Editing a nanobody against a Bacteroidales peptidase

The target was an S24/S26 family peptidase from Bacteroidales, or possibly one domain of it. The site comprised a helix, a nearby strand and the loops around them.

Target sequence: MAVREIPNNMFFTNVKHIIDSGNSVELRIKGTSMYPTLLNGKHKVVLIPYQKQYLQVGSIALFEYENKYILHRLKLVNGNQLVFQGDNLPSVREHVEEGNIVGIVEYIISPDGKITDCKKRRFFIKSKLWLPICQRYLWFIRKMKCFFIKAFAYKNQKGWNKE

Starting nanobody: EVKLVESGGGLVQPGGSLRLSCAASGFTFSRNLMGWYRQTPGKQRDLVADIPNNGSTRYGDSVKGRFTISRDNTKNTVYLQMNSLKPEDTAVYYCAAFPMSGDLYIYWGQGTQVTVSS

Folding the sequences together gives this model.
Amino acid sequence: MAVREIPNNMFFTNVKHIIDSGNSVELRIKGTSMYPTLLNGKHKVVLIPYQKQYLQVGSIALFEYENKYILHRLKLVNGNQLVFQGDNLPSVREHVEEGNIVGIVEYIISPDGKITDCKKRRFFIKSKLWLPICQRYLWFIRKMKCFFIKAFAYKNQKGWNKE
Amino acid sequence: EVKLVESGGGLVQPGGSLRLSCAASGFTFSRNLMGWYRQTPGKQRDLVADIPNNGSTRYGDSVKGRFTISRDNTKNTVYLQMNSLKPEDTAVYYCAAFPMSGDLYIYWGQGTQVTVSS
């Protein structure tokens, strides 16, 4: 039973309808694609209707892509194409038409209740400066973890359990 | 406790009309997308119509132009006016509430039977 039997398509078509009607909607984050910016099951976001003046590089938006609904960050604009990418997905990008934007994240609500206004210059400055540093640090930690996991697995293959 | 109570179902001849009502309690009515779904045996529930607190109504393709959804926020009630009924409209009709915040799931009523036959 998904949060009491809500199919993903029904859930997001309802979200889309609420937003298209001029309302905001608050969603709890599911998945890890926006880590570390948005934590799975912990952060919430407030979505508002698409408005061109609110969408700029660094914005986070919900969009339709290949029969899915995805919440990622706008990385660049290439003509009529908007290019999105998850903060935790360095190898995957989405090429999206403006008409496929469902809503823009206005606020991020942290697990402790702190609210981040995603329209403020401070948000974009943090995203431009801080996020690449965090991503590089996490890449390094992940690489070291992979190294230790492989080294531990190799020792287990070569040696018998002594205890 | 969230409670959705449907009424107004019944037997009607083709071309006839029915008006369904759903009385809601136990939540902030104005903060919910209210809607009607219908289900025939062995099939999934299909959207018939929904209506946010403010903004555009939405209708399923097969009922567009024949059905009208409305809501009365002072009575915490959502309505479905069904005109020009056809035998294929025969189903159990469910009232639904979809919150715009909080935990994200749909509240369902128990359903009301609508039967269209000569």

Numbering runs sequentially along each chain, without an antibody scheme. All structures and binding outcomes were computed, not measured.

At the start, the binder's CDR2 lay against target His17, Ser21 and Asn23. Its CDR3 covered target Phe11 and Ile18 on the helix and paired backbone to backbone with target Glu26 on the strand. Each trial edited the best binder so far, called the reference, and edits were carried forward only if they improved on it.

In trial 1, the predicted outcome of G55L and L104M was a large loss of binding. Binder Gly55 had only grazed target Ser21, while binder Leu104 had rested on target Phe11 and Leu27. The variant could not be placed reliably. CDR2 may have needed glycine's backbone freedom, but the two edits could not be separated.

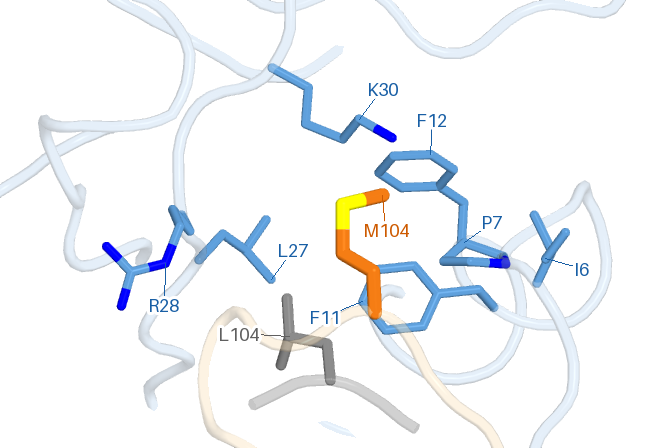
L104M near target Phe11 and Leu27, with the old side chain gray, the new one orange and target residues blue. In every panel, a dashed line is a polar contact in that particular model; a bond that most other predictions lack is treated as absent in the text.

For N54R and Y105N, in trial 2, the computed change in binding was negligible. Binder Arg54 still hydrogen-bonded to target Asn23, now through its backbone. The smaller Asn105 in CDR3 kept target Val3 but let go of target Arg4, suggesting that the tyrosine ring was dispensable here.

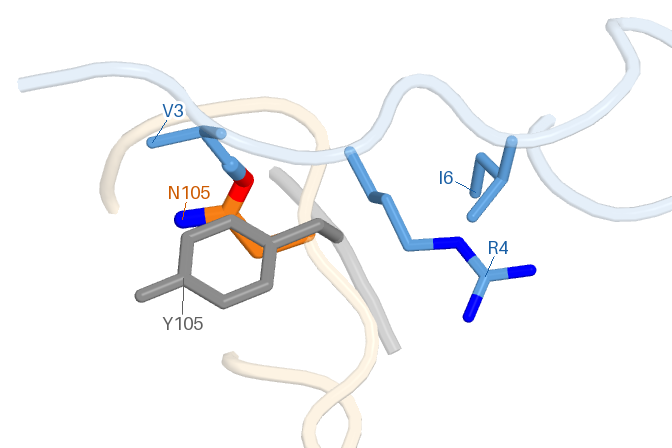
Y105N near target Val3, Arg4 and Ile6.

Once R58T and Y105W were made in trial 3, the binder was expected to grip far more loosely than the reference. Binder Arg58 had lain against target His17 and hydrogen-bonded to target Asn14 and the Thr13 backbone. No dependable arrangement emerged. Threonine was probably too short to replace those bonds, although tryptophan might also have crowded target Val3 and Arg4.

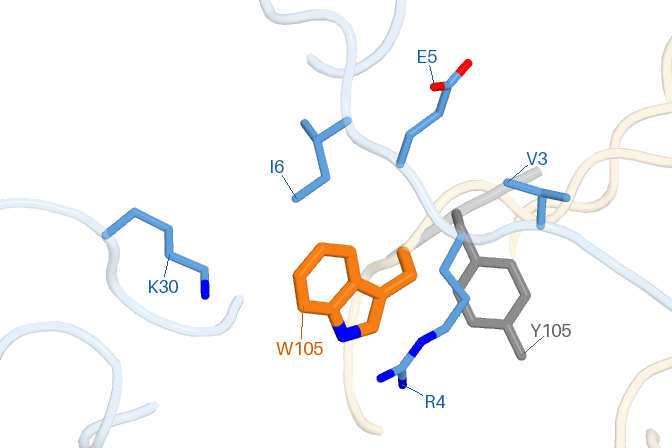
Y105W near target Val3, Arg4 and Glu5.

In trial 4, N54D and M100L brought a large predicted loss of binding. Binder Asn54 had bonded to target Asn23, and binder Met100 had touched target Ile18 and Asn23. The new negative charge or leucine's branched shape may have fitted poorly, but the modelled complex was too uncertain to tell.

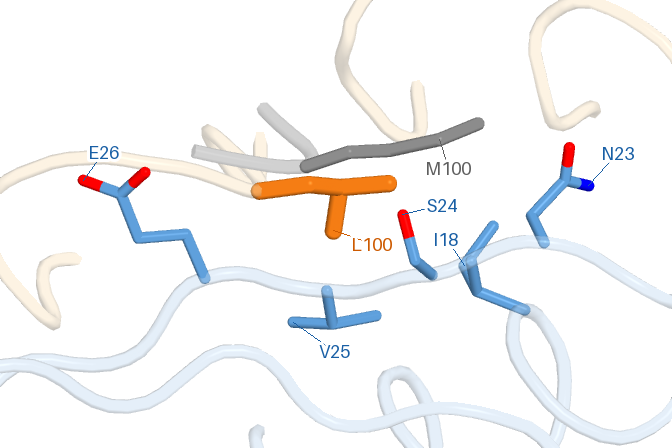
M100L near target Ile18, Asn23 and Glu26.

For L104Q and Y105R, in trial 5, computed binding increased, and this became the reference. Binder Gln104 kept leucine's contacts with target Phe11 and Leu27, reached target Arg28 and hydrogen-bonded to its backbone. Binder Arg105 made no lasting contact. The amide's ability to bond at the strand plausibly helped, though neither edit was tested alone.

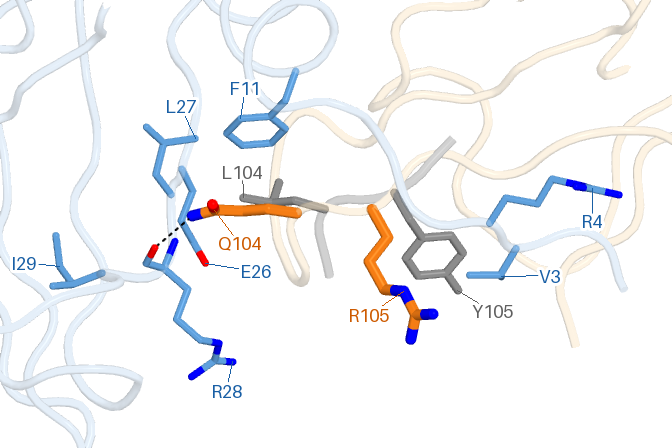
L104Q and Y105R near target Val3, Phe11, Leu27 and Arg28.

With M100V and Q104M made in trial 6, the modelled grip was looser than the reference's. Binder Val100 kept the backbone bond to target Glu26 but fell short of target Ile18. Binder Met104 held only target Phe11, giving up target Leu27 and Arg28. Either the shorter side chain or the missing amide could explain the decline.

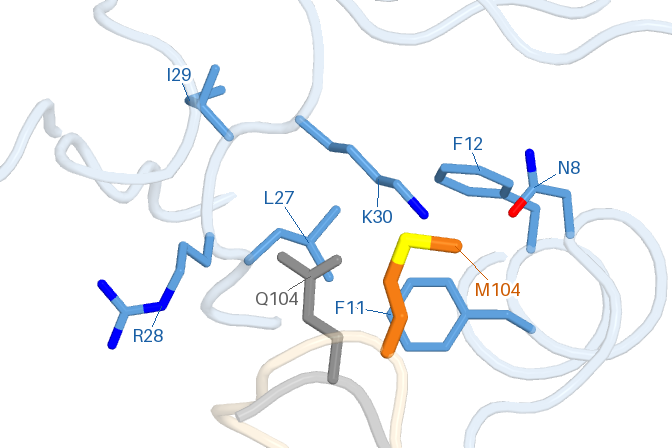
Q104M near target Phe11, Leu27 and Arg28.

In trial 7, the predicted outcome of L33R and S101N was a steep loss of binding. Leu33, in the binder's CDR1, had sat against target Asn14 and Ile18, and binder Ser101 against target Glu26. The variant found no trustworthy placement, perhaps because a long, charged arginine was costly to bury beside isoleucine.

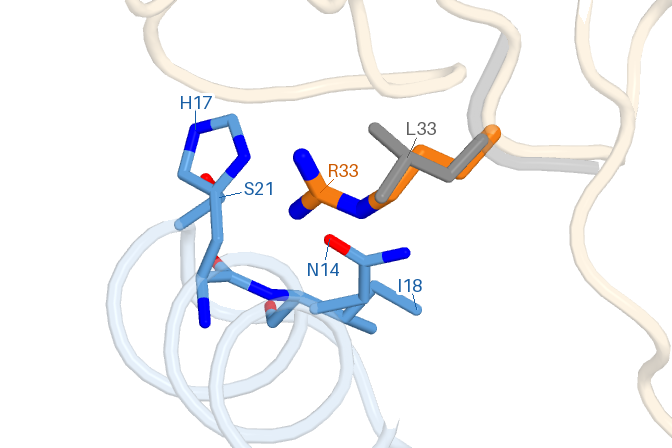
L33R, laid onto the earlier design's pose, near target Asn14, His17 and Ile18.

For F98P and Y107L, in trial 8, computed binding fell sharply. Binder Phe98 had covered target Phe11, Asn14, Val15 and Ile18, whereas binder Tyr107 had no regular partner. The new interface could not be established. Proline restricts the backbone and lacks an amide hydrogen, so it may have distorted the base of CDR3.

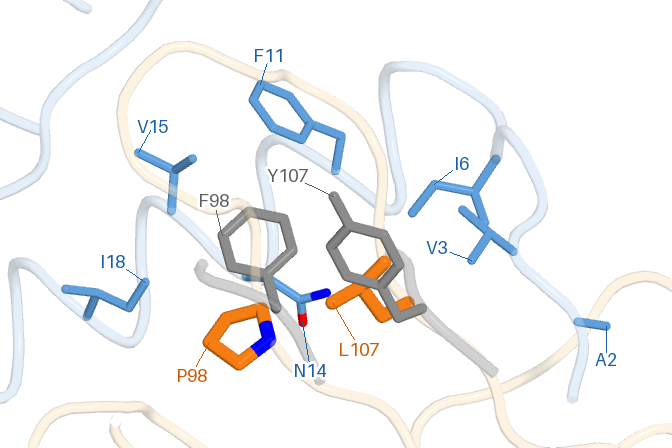
F98P and Y107L near target Phe11, Asn14, Val15 and Ile18.

Once F98M and S101N were made in trial 9, the binder was predicted to hold on more loosely. Its Met98 retained target Phe11 and Asn14 but lost Val15 and Ile18, and its Asn101 only brushed target Glu26. Binder Gln104 also left the strand to bond with target Ile6, Asn8 and Lys30. Those bonds apparently did not make up for what was lost.

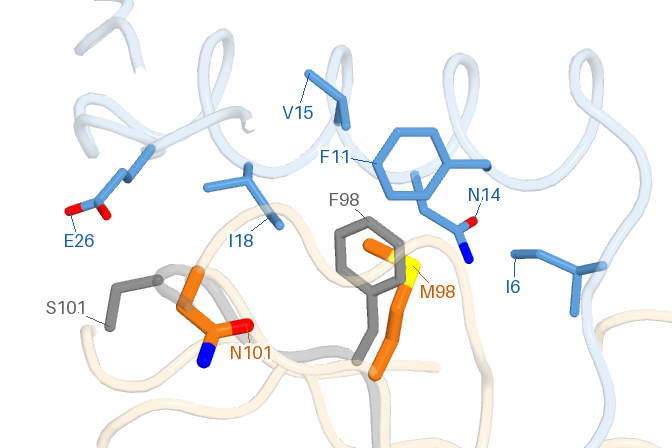
F98M and S101N near target Phe11, Asn14, Ile18 and Glu26.

In trial 10, the outcome of P52T and M100F was a predicted gain in binding, and both were carried forward. In CDR2, Thr52 kept proline's contact with target His17 and added target Ser21. Binder Phe100 preserved the backbone bond to target Glu26 and spanned target Ile18 and Asn23, where the reference's methionine had packed only against Ile18. Binder Asn53 and Ser56 gained hydrogen bonds to target Asn23 and His17, respectively. This fuller fit seemingly outweighed binder Gln104 slipping off the strand.

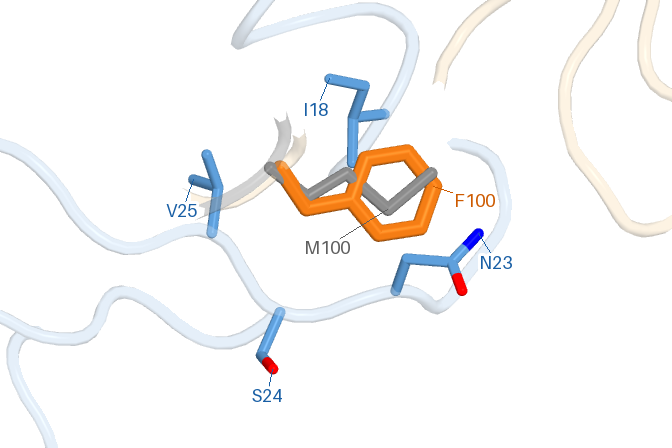
M100F near target Ile18, Asn23 and Val25.

For F98T and R105Y, in trial 11, computed binding increased, giving a new reference. Binder Thr98 surrendered target Ile6, Val15 and Ile18, but stayed on target Phe11 and hydrogen-bonded to target Asn14. The restored Tyr105 only skimmed the target, where arginine had by then settled on target Val3, Arg4 and Glu5. Binder Tyr37, Ser101 and Gly102 gained hydrogen bonds to target Asn14, Glu26 and Arg28, respectively. Threonine's hydroxyl may have repaid the lost packing as methionine could not, though the gain belonged to the pair.

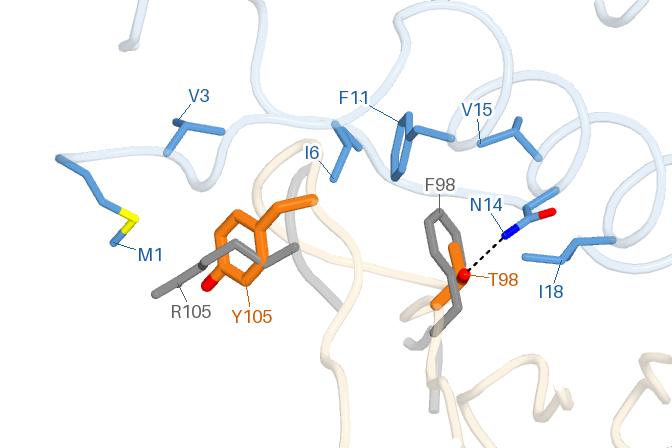
F98T and R105Y near target Val3, Ile6, Phe11 and Asn14.

After N54S and G102Y, in trial 12, the expected grip was much looser. Binder Ser54 lost asparagine's bond to the target Ser21 backbone. Binder Gly102 had paired with the backbone of target Glu26 and Arg28, but tyrosine made no stable contact, and the salt bridge from binder Asp103 to target Arg28 disappeared. Lying so close to the strand probably required glycine's small size or flexibility.

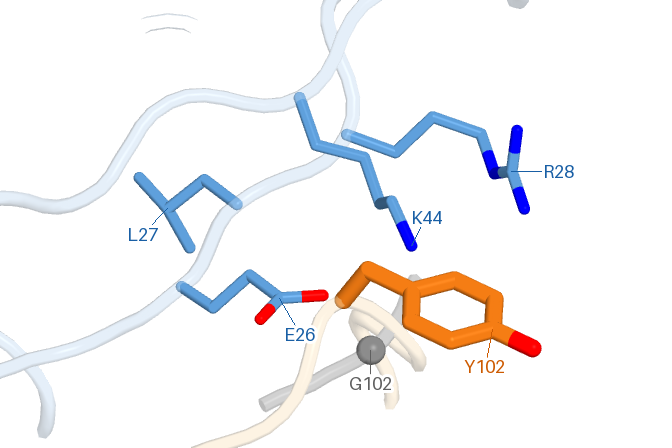
G102Y near target Glu26, Leu27 and Arg28.

In trial 13, N54Y and I106D produced a large predicted loss of binding. Binder Tyr54 traded the bond to target Ser21 for contact with target Asn23. Binder Ile106 had nestled among target Ile6, Met10 and Phe11, of which aspartate kept only Ile6. Despite a new backbone bond to target Arg4, a charged group likely suited this hydrophobic patch poorly.

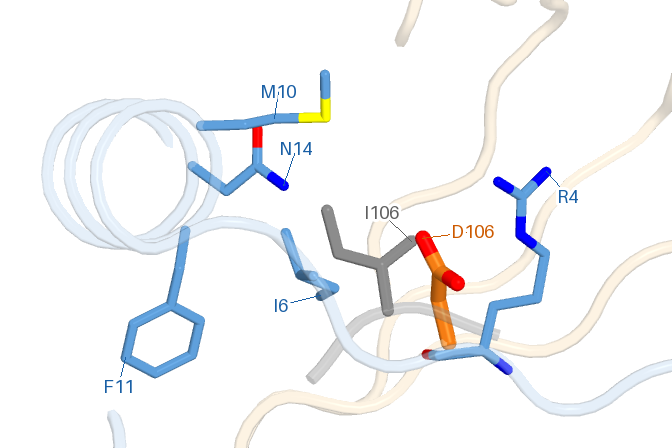
I106D near target Arg4, Ile6, Met10 and Phe11.

For T52L and F100L, in trial 14, computed binding hardly changed, so the reference stayed. Binder Leu52 shifted from target His17 and Ser21 to Ile18, and CDR2 lost hydrogen bonds to target His17 and Asn23. Binder Leu100 reproduced phenylalanine's contacts, suggesting that no ring was required. That cast suspicion on N54D in trial 4, although the surrounding sequence differed.

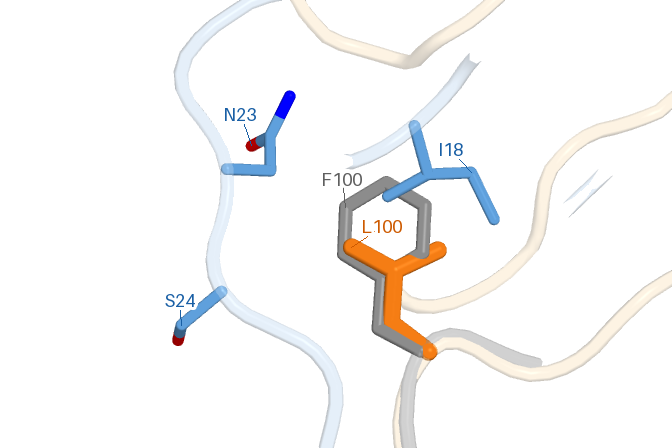
F100L near target Ile18, Asn23 and Ser24.

Once S101Y and Q104Y were made in trial 15, the binder was predicted to grip about as tightly as the reference, and neither was kept. Binder Tyr101 lost serine's hydrogen bond to target Glu26. Binder Tyr104 bonded to the target Arg28 backbone, as glutamine again did in the reference, and added packing against target Leu27 and Arg28. The effects may have cancelled.

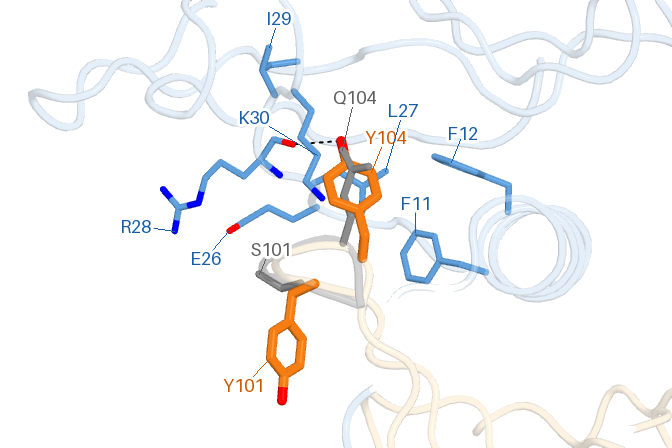
Q104Y and S101Y near target Phe11, Glu26, Leu27 and Arg28.

The best design was therefore that of trial 11, carrying P52T, F98T, M100F and L104Q, with position 105 back at tyrosine. It was predicted to bind far better than the start, through a confidently modelled interface.

Final nanobody: EVKLVESGGGLVQPGGSLRLSCAASGFTFSRNLMGWYRQTPGKQRDLVADITNNGSTRYGDSVKGRFTISRDNTKNTVYLQMNSLKPEDTAVYYCAATPFSGDQYIYWGQGTQVTVSS

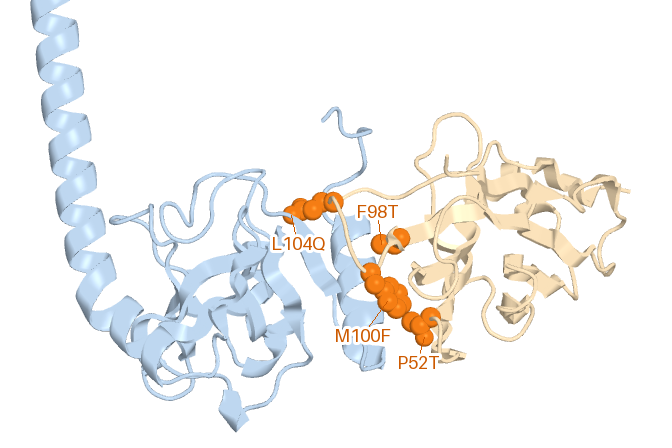
The final complex, with the target pale blue, the binder pale orange and side chains that differ from the start as orange spheres.

Because the edits came in pairs, the lessons for single positions remained inferences. Along the target helix, the predictions favored hydrophobic side chains at binder positions 33 and 100 against target Ile18, with phenylalanine or leucine serving at 100, and isoleucine at 106 against target Ile6, Met10 and Phe11. They also favored polar partners nearby: binder Tyr37, Arg58 and Thr98 for target Asn14, and a hydrogen-bonding CDR2 for target His17, Ser21 and Asn23.

Along the target strand, they favored binder Gly102 for backbone pairing, Asp103 opposite target Arg28, and a residue at 104 that could both pack and hydrogen-bond, such as glutamine or tyrosine. They weighed against designs that put charge at binder position 33 or 106, proline at 98 or bulk in place of Gly55 or Gly102, or that shortened the binder's Arg58.